# Mutating a nanobody against an RNase A-like domain

The target is an RNase A-like domain-containing protein from Enterobacterales.

Target sequence, possibly one domain of the full protein: MGQLKLLEHESIAGAKGGGHTIAKHVAKSSEELLERLARSPGLQSASTFTDLRTAEYAISRALRVNHSLIKHWAQQPASANVLELTYQAGKAVGFGYRQGGAIQLTSNSVRVVLLKKIYNGKPYYILTAYPIIR

Starting nanobody, numbered sequentially along the chain: QVQLVETGGGLVQPGGSLKLSCAASGSIFELSIMGWYRQAPGKQRELVATMGPTGFTDSEDSVKGRFTISRDNAKNTVYLQMNSLKPEDTAVYYCNAYVYSPSDPEYWGQGTQVTVSS

Backbone model:
């Protein structure tokens, strides 16, 4: 049973903070991903979790396996404000495209990016998360 | 107001080494994936290497083992150490910053020429 509610991390209109995982990386179409790559030539890839439930499951697992690292990082006032995590899910969590590519690539790994900044009563939030495209 | 300035390019013989630097101005470095791209005459710009804010790296297969990306967060600078240079590494090398934010802002430097010729 997943406890992660990704919406609690997501930015809303007028908020001072919050992430963009749902807005950019959940249930996006191939056309949306390719358009994003076209707008941002330096972006290496664009990807999406299949749906919100898959995203919450995969991200929750990434947070759990990295629990000690996150705890240490969050308790260090002088540590960097950003923490990047990688998690190998062992099964497909989504798909994406490389910049300049037309071939859809399946992904079974996840990057989670945390920002050490208070949001919705928590000392850090998920700035973004996405399936990794290699 | 964000600027990326590359330095360190030049002419070098095959087998030689160069170290490129990219200094970022503005407050974007902490939240950026920093990257090096290159463009040879008549070719498309291609990725060379990237480094995320906390040190995760990726690099193109043709440069693995020869090129190393690094960053100095105190100086807002990213580096590309290029060893065992080959004529096919000749290109303009560009620094790029992709910022983790809703609008996907990215910034490019003006480029620095690397020429590998005997």

All structures and changes in binding described here are computational predictions, not measurements.

## Trial 1: Y100→D

Y100, in the nanobody's CDR3 loop, hydrogen-bonds to target E84 and Y130 and rests against target V113, L127 and T128. With aspartate in its place, the modelled interaction gets weaker, and the starting design remains the baseline.

The variant cannot be placed reliably on the target, so its contacts are unknown. A short, charged side chain probably cannot cover this largely nonpolar patch, and it may repel E84.

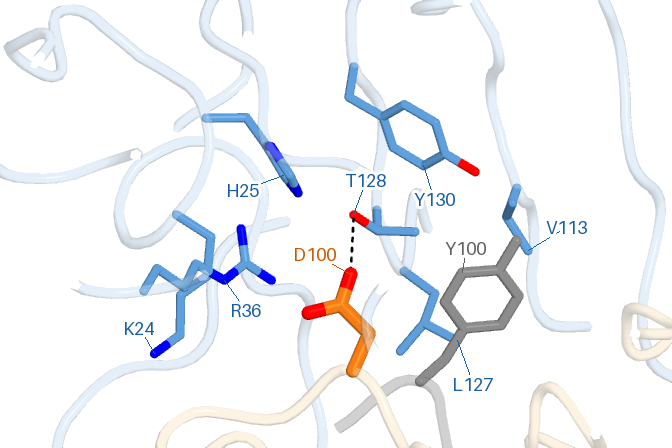
Y100→D, with the old side chain in gray, the new one in orange, and target residues including V113, L127 and Y130 in blue. Here and below, any dashes link polar atoms that lie close in one sampled model; the text goes by what most predictions agree on, which may be fewer bonds.

## Trial 2: N96→I

Binder N96, at the base of CDR3, only grazes target G42. Changing it to isoleucine is predicted to weaken binding, so asparagine stays.

No dependable binding arrangement emerges, and so faint an original contact does not explain the loss. The asparagine may help support the loop's shape.

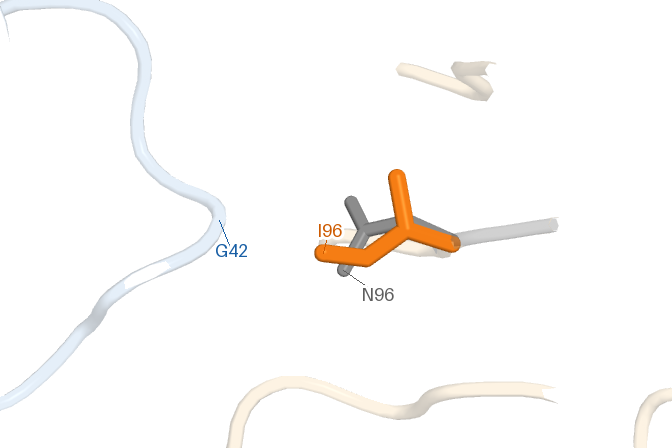
N96→I near target G42, with the variant overlaid on the baseline's pose.

## Trial 3: Y98→D/Y100→Q

Two CDR3 tyrosines change together. Y98 hydrogen-bonds to target R36 and leans on L43, while Y100 spans the target patch around V113 and Y130. The modelled interaction weakens, and neither mutation is kept.

The nanobody's position becomes uncertain. Aspartate might seem a good partner for R36, but losing both rings plausibly costs more than a new charge pair could offer. The two effects cannot be separated here.

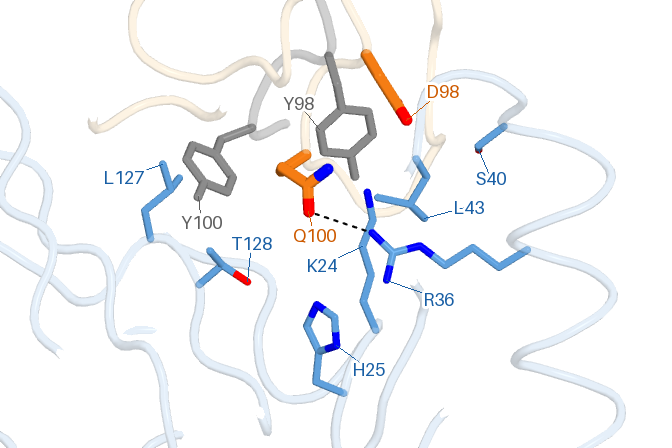
Y98→D/Y100→Q, with target residues including R36, L43, L127 and T128.

## Trial 4: Y100→H

Histidine puts a smaller aromatic ring where binder Y100 reaches target E84 and Y130. Predicted binding is weaker, leaving the baseline unchanged.

There is no trustworthy geometry to inspect. Histidine is shorter and more polar than tyrosine, so it may be unable to cover the nonpolar surface and reach the same hydrogen-bond partners.

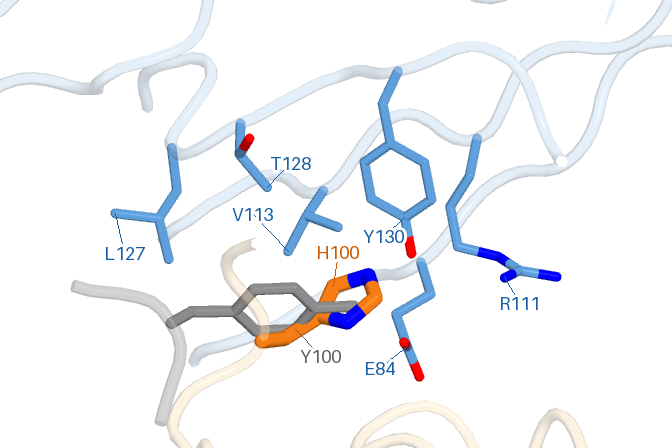
Y100→H overlaid on the baseline's pose, among target residues including E84, V113 and Y130.

## Trial 5: G52→S/T54→S

In CDR2, G52 makes only glancing contact with target E84. Binder T54 lies against target V82 and L83 and hydrogen-bonds to E84 through both side chain and backbone. With serine at both positions, the modelled interaction gets much stronger, and this design becomes the baseline.

S52 adds a hydrogen bond to E84. S54 gives up the contacts with V82 and L83, but keeps the bonds to E84, settles against it and also bonds to its backbone. Small hydroxyl side chains seem well suited to gathering around this acidic strand residue, though neither mutation can be credited alone.

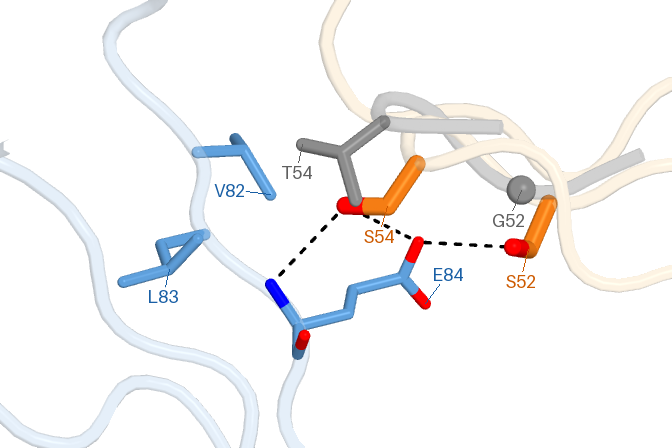
G52→S/T54→S beside target V82, L83 and E84.

## Trial 6: Y100→P

In the new baseline, binder Y100 still bonds to target E84 and Y130 and covers V113, L127 and T128. Proline here is predicted to weaken binding greatly and is discarded.

The prediction does not settle on a clear complex. Proline lacks both the aromatic ring and the hydroxyl, and its restricted backbone may also distort CDR3.

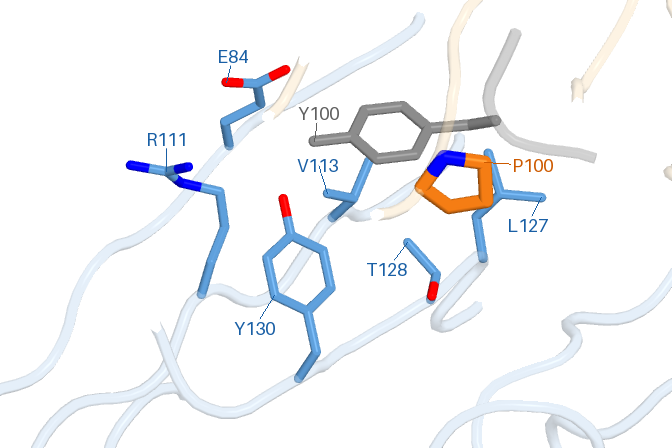
Y100→P, with target residues including E84, V113, T128 and Y130.

## Trial 7: Y100→H/E106→N

Histidine again replaces the tyrosine that bonds to target E84 and Y130. Further along CDR3, asparagine replaces E106, which touches target G42 and hydrogen-bonds to its backbone. The modelled interaction becomes much weaker, and the baseline stands.

The new contacts cannot be read with confidence. Y100→H was already unfavorable alone and probably contributes, but that trial used a different baseline, so the share due to E106→N is unclear.

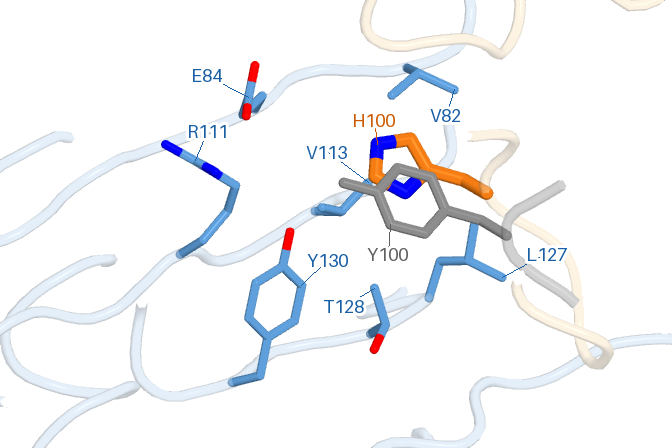
The Y100→H mutation of this pair, with target residues including V82, E84, V113 and Y130.

## Trial 8: F56→E/S101→I

F56 in CDR2 lies against target E84 and R111, while S101 in CDR3 hydrogen-bonds through its backbone to target K24. Together, the mutations are predicted to weaken binding sharply, and both are dropped.

The variant has no well-defined placement. Glutamate could pair with R111, but it removes a ring and brings negative charge near E84. The branched isoleucine might separately crowd CDR3, so either mutation could be responsible.

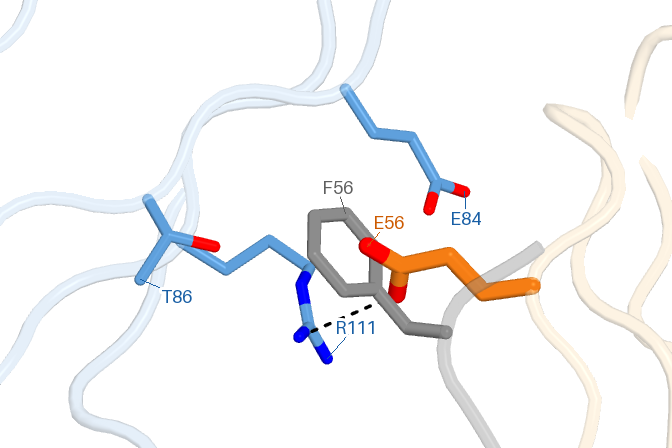
The F56→E mutation of this pair, with target E84, T86 and R111.

## Trial 9: P102→I

P102 in CDR3 touches target H20 and uses its backbone to hydrogen-bond to target K24. Isoleucine makes the modelled interaction stronger and joins S52 and S54 in the baseline.

I102 nestles against both H20 and K24, although the backbone bond is gone. Histidine's ring and the hydrocarbon stretch of lysine both offer surface to a nonpolar side chain, and better packing there probably outweighs the lost bond.

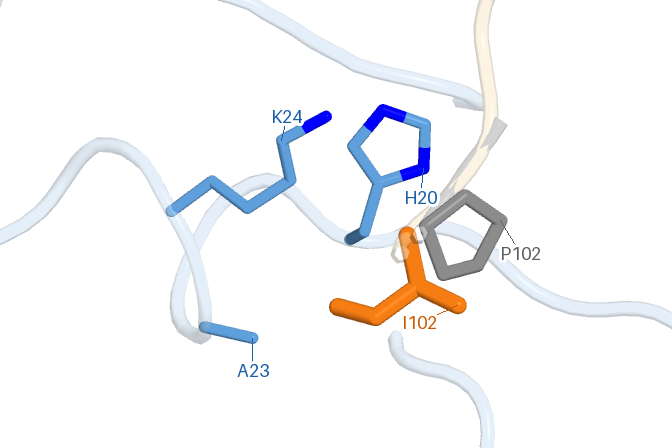
P102→I beside target H20, A23 and K24.

## Trial 10: I102→D

Aspartate now replaces the binder isoleucine that sits against target H20 and K24. Predicted binding weakens, so I102 is retained.

D102 forms no salt bridge with K24 and hardly reaches it. Elsewhere, binder Y100 loses its hydrogen bond to target Y130, and binder D104 loses a salt bridge to target R39. New packing of binder Y37 and W108 against target G42, and of Y100 against target L127, apparently does not compensate. Position 102 seems to benefit more from nonpolar contact than from a charge opposite to the lysine's.

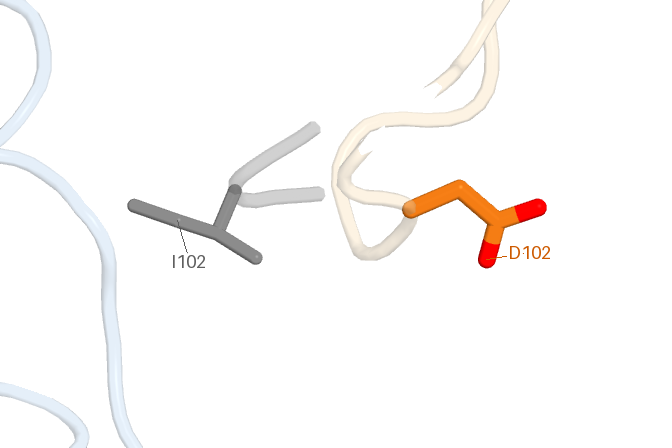
I102→D, with the baseline overlaid on the new pose and no target residue near enough to draw.

## Trial 11: S101→G/E106→H

The backbone of binder S101 bonds to target K24. Binder E106 now rests against target S40 and P41 and bonds to the backbone of G42. With both mutated, the modelled interaction gets far weaker, and the pair is set aside.

G101 makes its backbone bond to target H20 instead, and H106 touches G42 without a hydrogen bond. Binder I102 gains a backbone bond to K24 but leaves H20, while binder D104 loses its salt bridge to K24. Glycine's flexibility, the loss of the acid at 106, or both may shift CDR3 into a poorer fit.

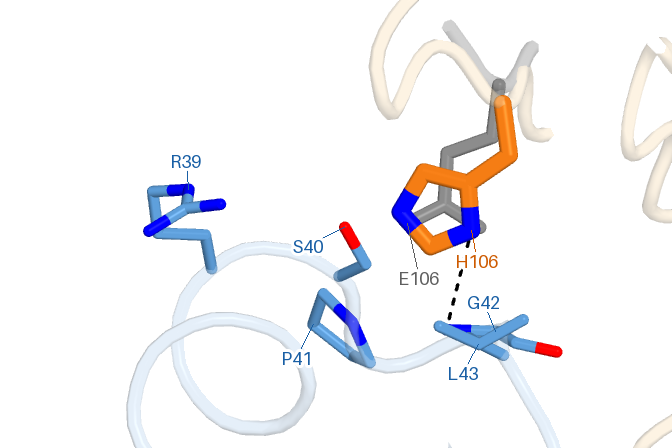
The E106→H mutation of this pair, beside the target stretch from R39 to L43.

## Trial 12: S52→F/Y98→W

Binder S52 hydrogen-bonds to target E84, and binder Y98 bonds to target R36 while contacting L43. Enlarging both side chains is predicted to weaken binding substantially, so the baseline is unchanged.

No credible arrangement of the complex is found. Phenylalanine cannot make serine's side-chain hydrogen bond, tryptophan lacks tyrosine's hydroxyl, and either may be too bulky. This trial cannot show which matters more.

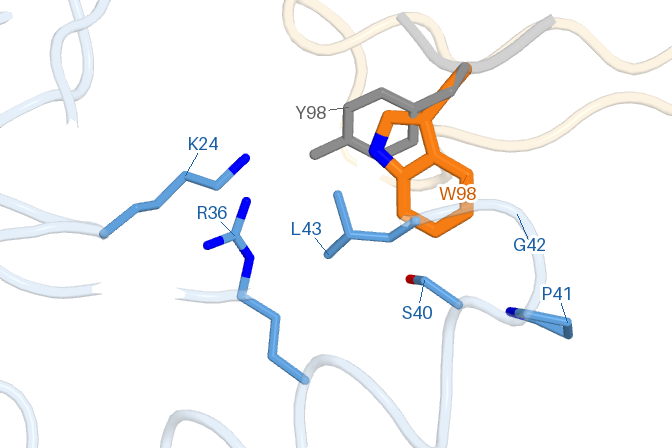
Y98→W overlaid on the baseline's pose, with target residues including R36, S40 and L43.

## Trial 13: S54→L

S54 in CDR2 fits against target E84 and hydrogen-bonds to both its side chain and its backbone. Leucine leaves the modelled interaction much weaker, and serine stays.

Where the variant would sit is uncertain. Nearby target V82 and L83 might seem to invite a hydrophobic residue, but leucine has no hydroxyl and probably obstructs the close approach that serine and threonine allow.

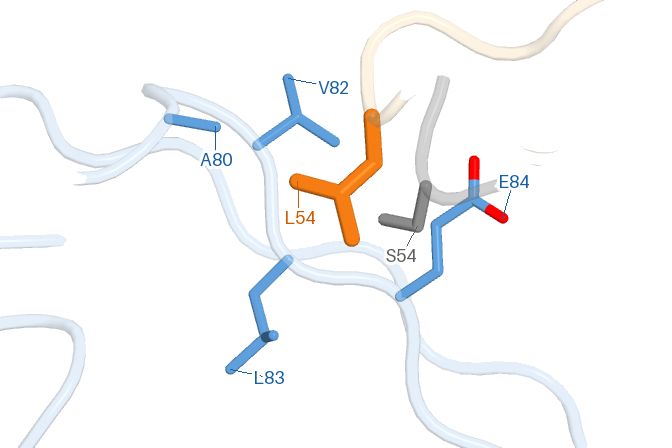
S54→L, with target A80, V82, L83 and E84.

## Trial 14: F56→A

Alanine removes the ring that binder F56 lays against target E84 and R111. Predicted binding becomes far weaker, so phenylalanine is kept.

A56 only brushes E84, and the R111 contact is gone. Binder P53 also loses its packing against E84, and binder S54 loses its backbone-mediated bonds with that residue. The ring thus appears to supply contact surface while also holding the rest of CDR2 in place.

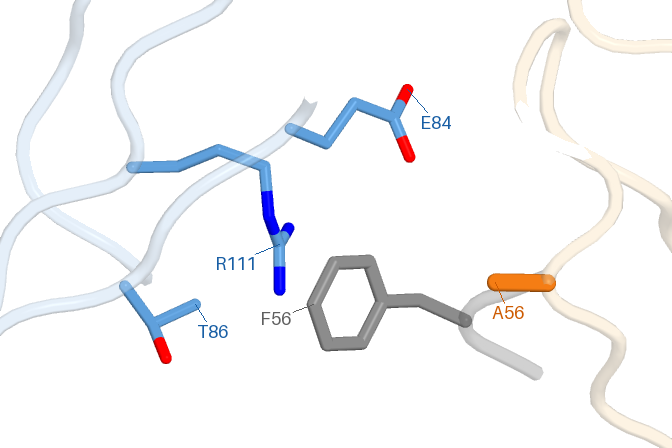
F56→A beside target E84, T86 and R111.

## Trial 15: E106→D

Binder E106 contacts target S40 and P41 and hydrogen-bonds to the backbone of G42. Aspartate carries the same charge on a side chain one carbon shorter. The mutation is predicted to strengthen binding and enters the baseline.

D106 keeps the S40 contact and the G42 bond, while binder framework residue W108 now meets P41. The shorter acid may let this target loop settle against the tryptophan without sacrificing the hydrogen bond.

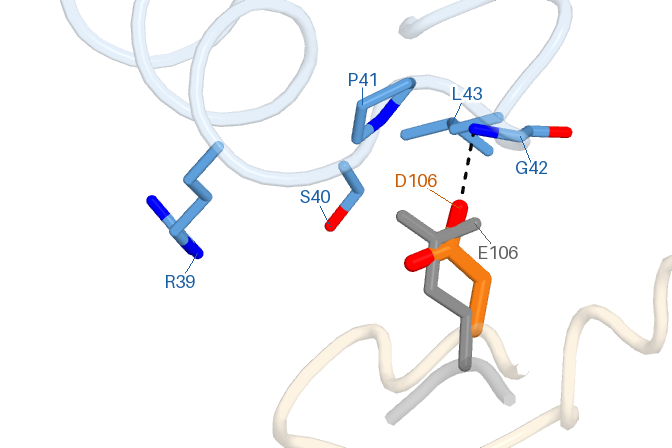
E106→D, with target R39, S40, P41, G42 and L43.

## The design carrying G52→S/T54→S/P102→I/E106→D

The best design overall combines these four mutations. Its modelled interaction is much stronger than the starting nanobody's, and its interface is predicted with confidence.

Final sequence: QVQLVETGGGLVQPGGSLKLSCAASGSIFELSIMGWYRQAPGKQRELVATMSPSGFTDSEDSVKGRFTISRDNAKNTVYLQMNSLKPEDTAVYYCNAYVYSISDPDYWGQGTQVTVSS

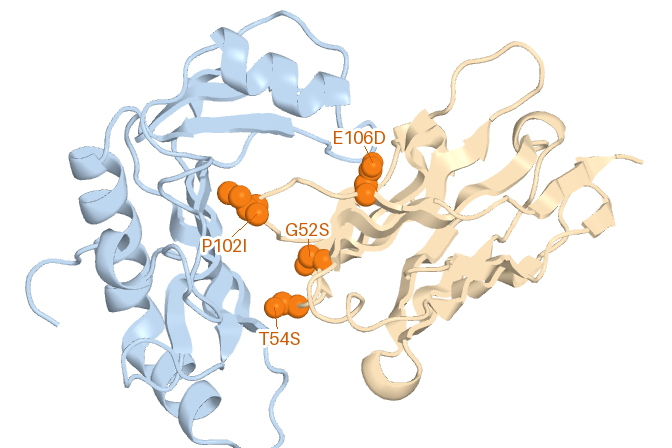
The whole final complex, with the target in pale blue, the binder in pale orange and the side chains that differ from the start as orange spheres.

## What this target wants from a binder

Around target E84, the predictions favor small hydrogen-bonding side chains at binder positions 52 and 54, with serines gaining as a pair. Beside them, P53 contacts target V82 and E84, and the aromatic F56 covers E84 and R111.

In CDR3, they favor tyrosine at 100, which bonds to target E84 and Y130 while covering V113 and T128. Every variant that replaces it has weaker predicted binding. Position 102 does best with nonpolar isoleucine against target H20 and K24, and position 106 with a short acid that reaches the backbone of target G42.

Other contacts are less well tested. Binder D104 forms salt bridges with target K24, R36 and R39, which suggests keeping an acid there, but it is never mutated. Nor are binder E30, Y37, L47 and W108, which contact target loops. Binder Y98, against target L43, and S101, bonded to target K24, change only within unfavorable pairs.

The predictions argue against removing the ring at 56, replacing the tyrosine at 100, or placing leucine at 54, isoleucine at 96 or aspartate at 102. They favor modest adjustments of size and shape around aromatic contacts that stay intact.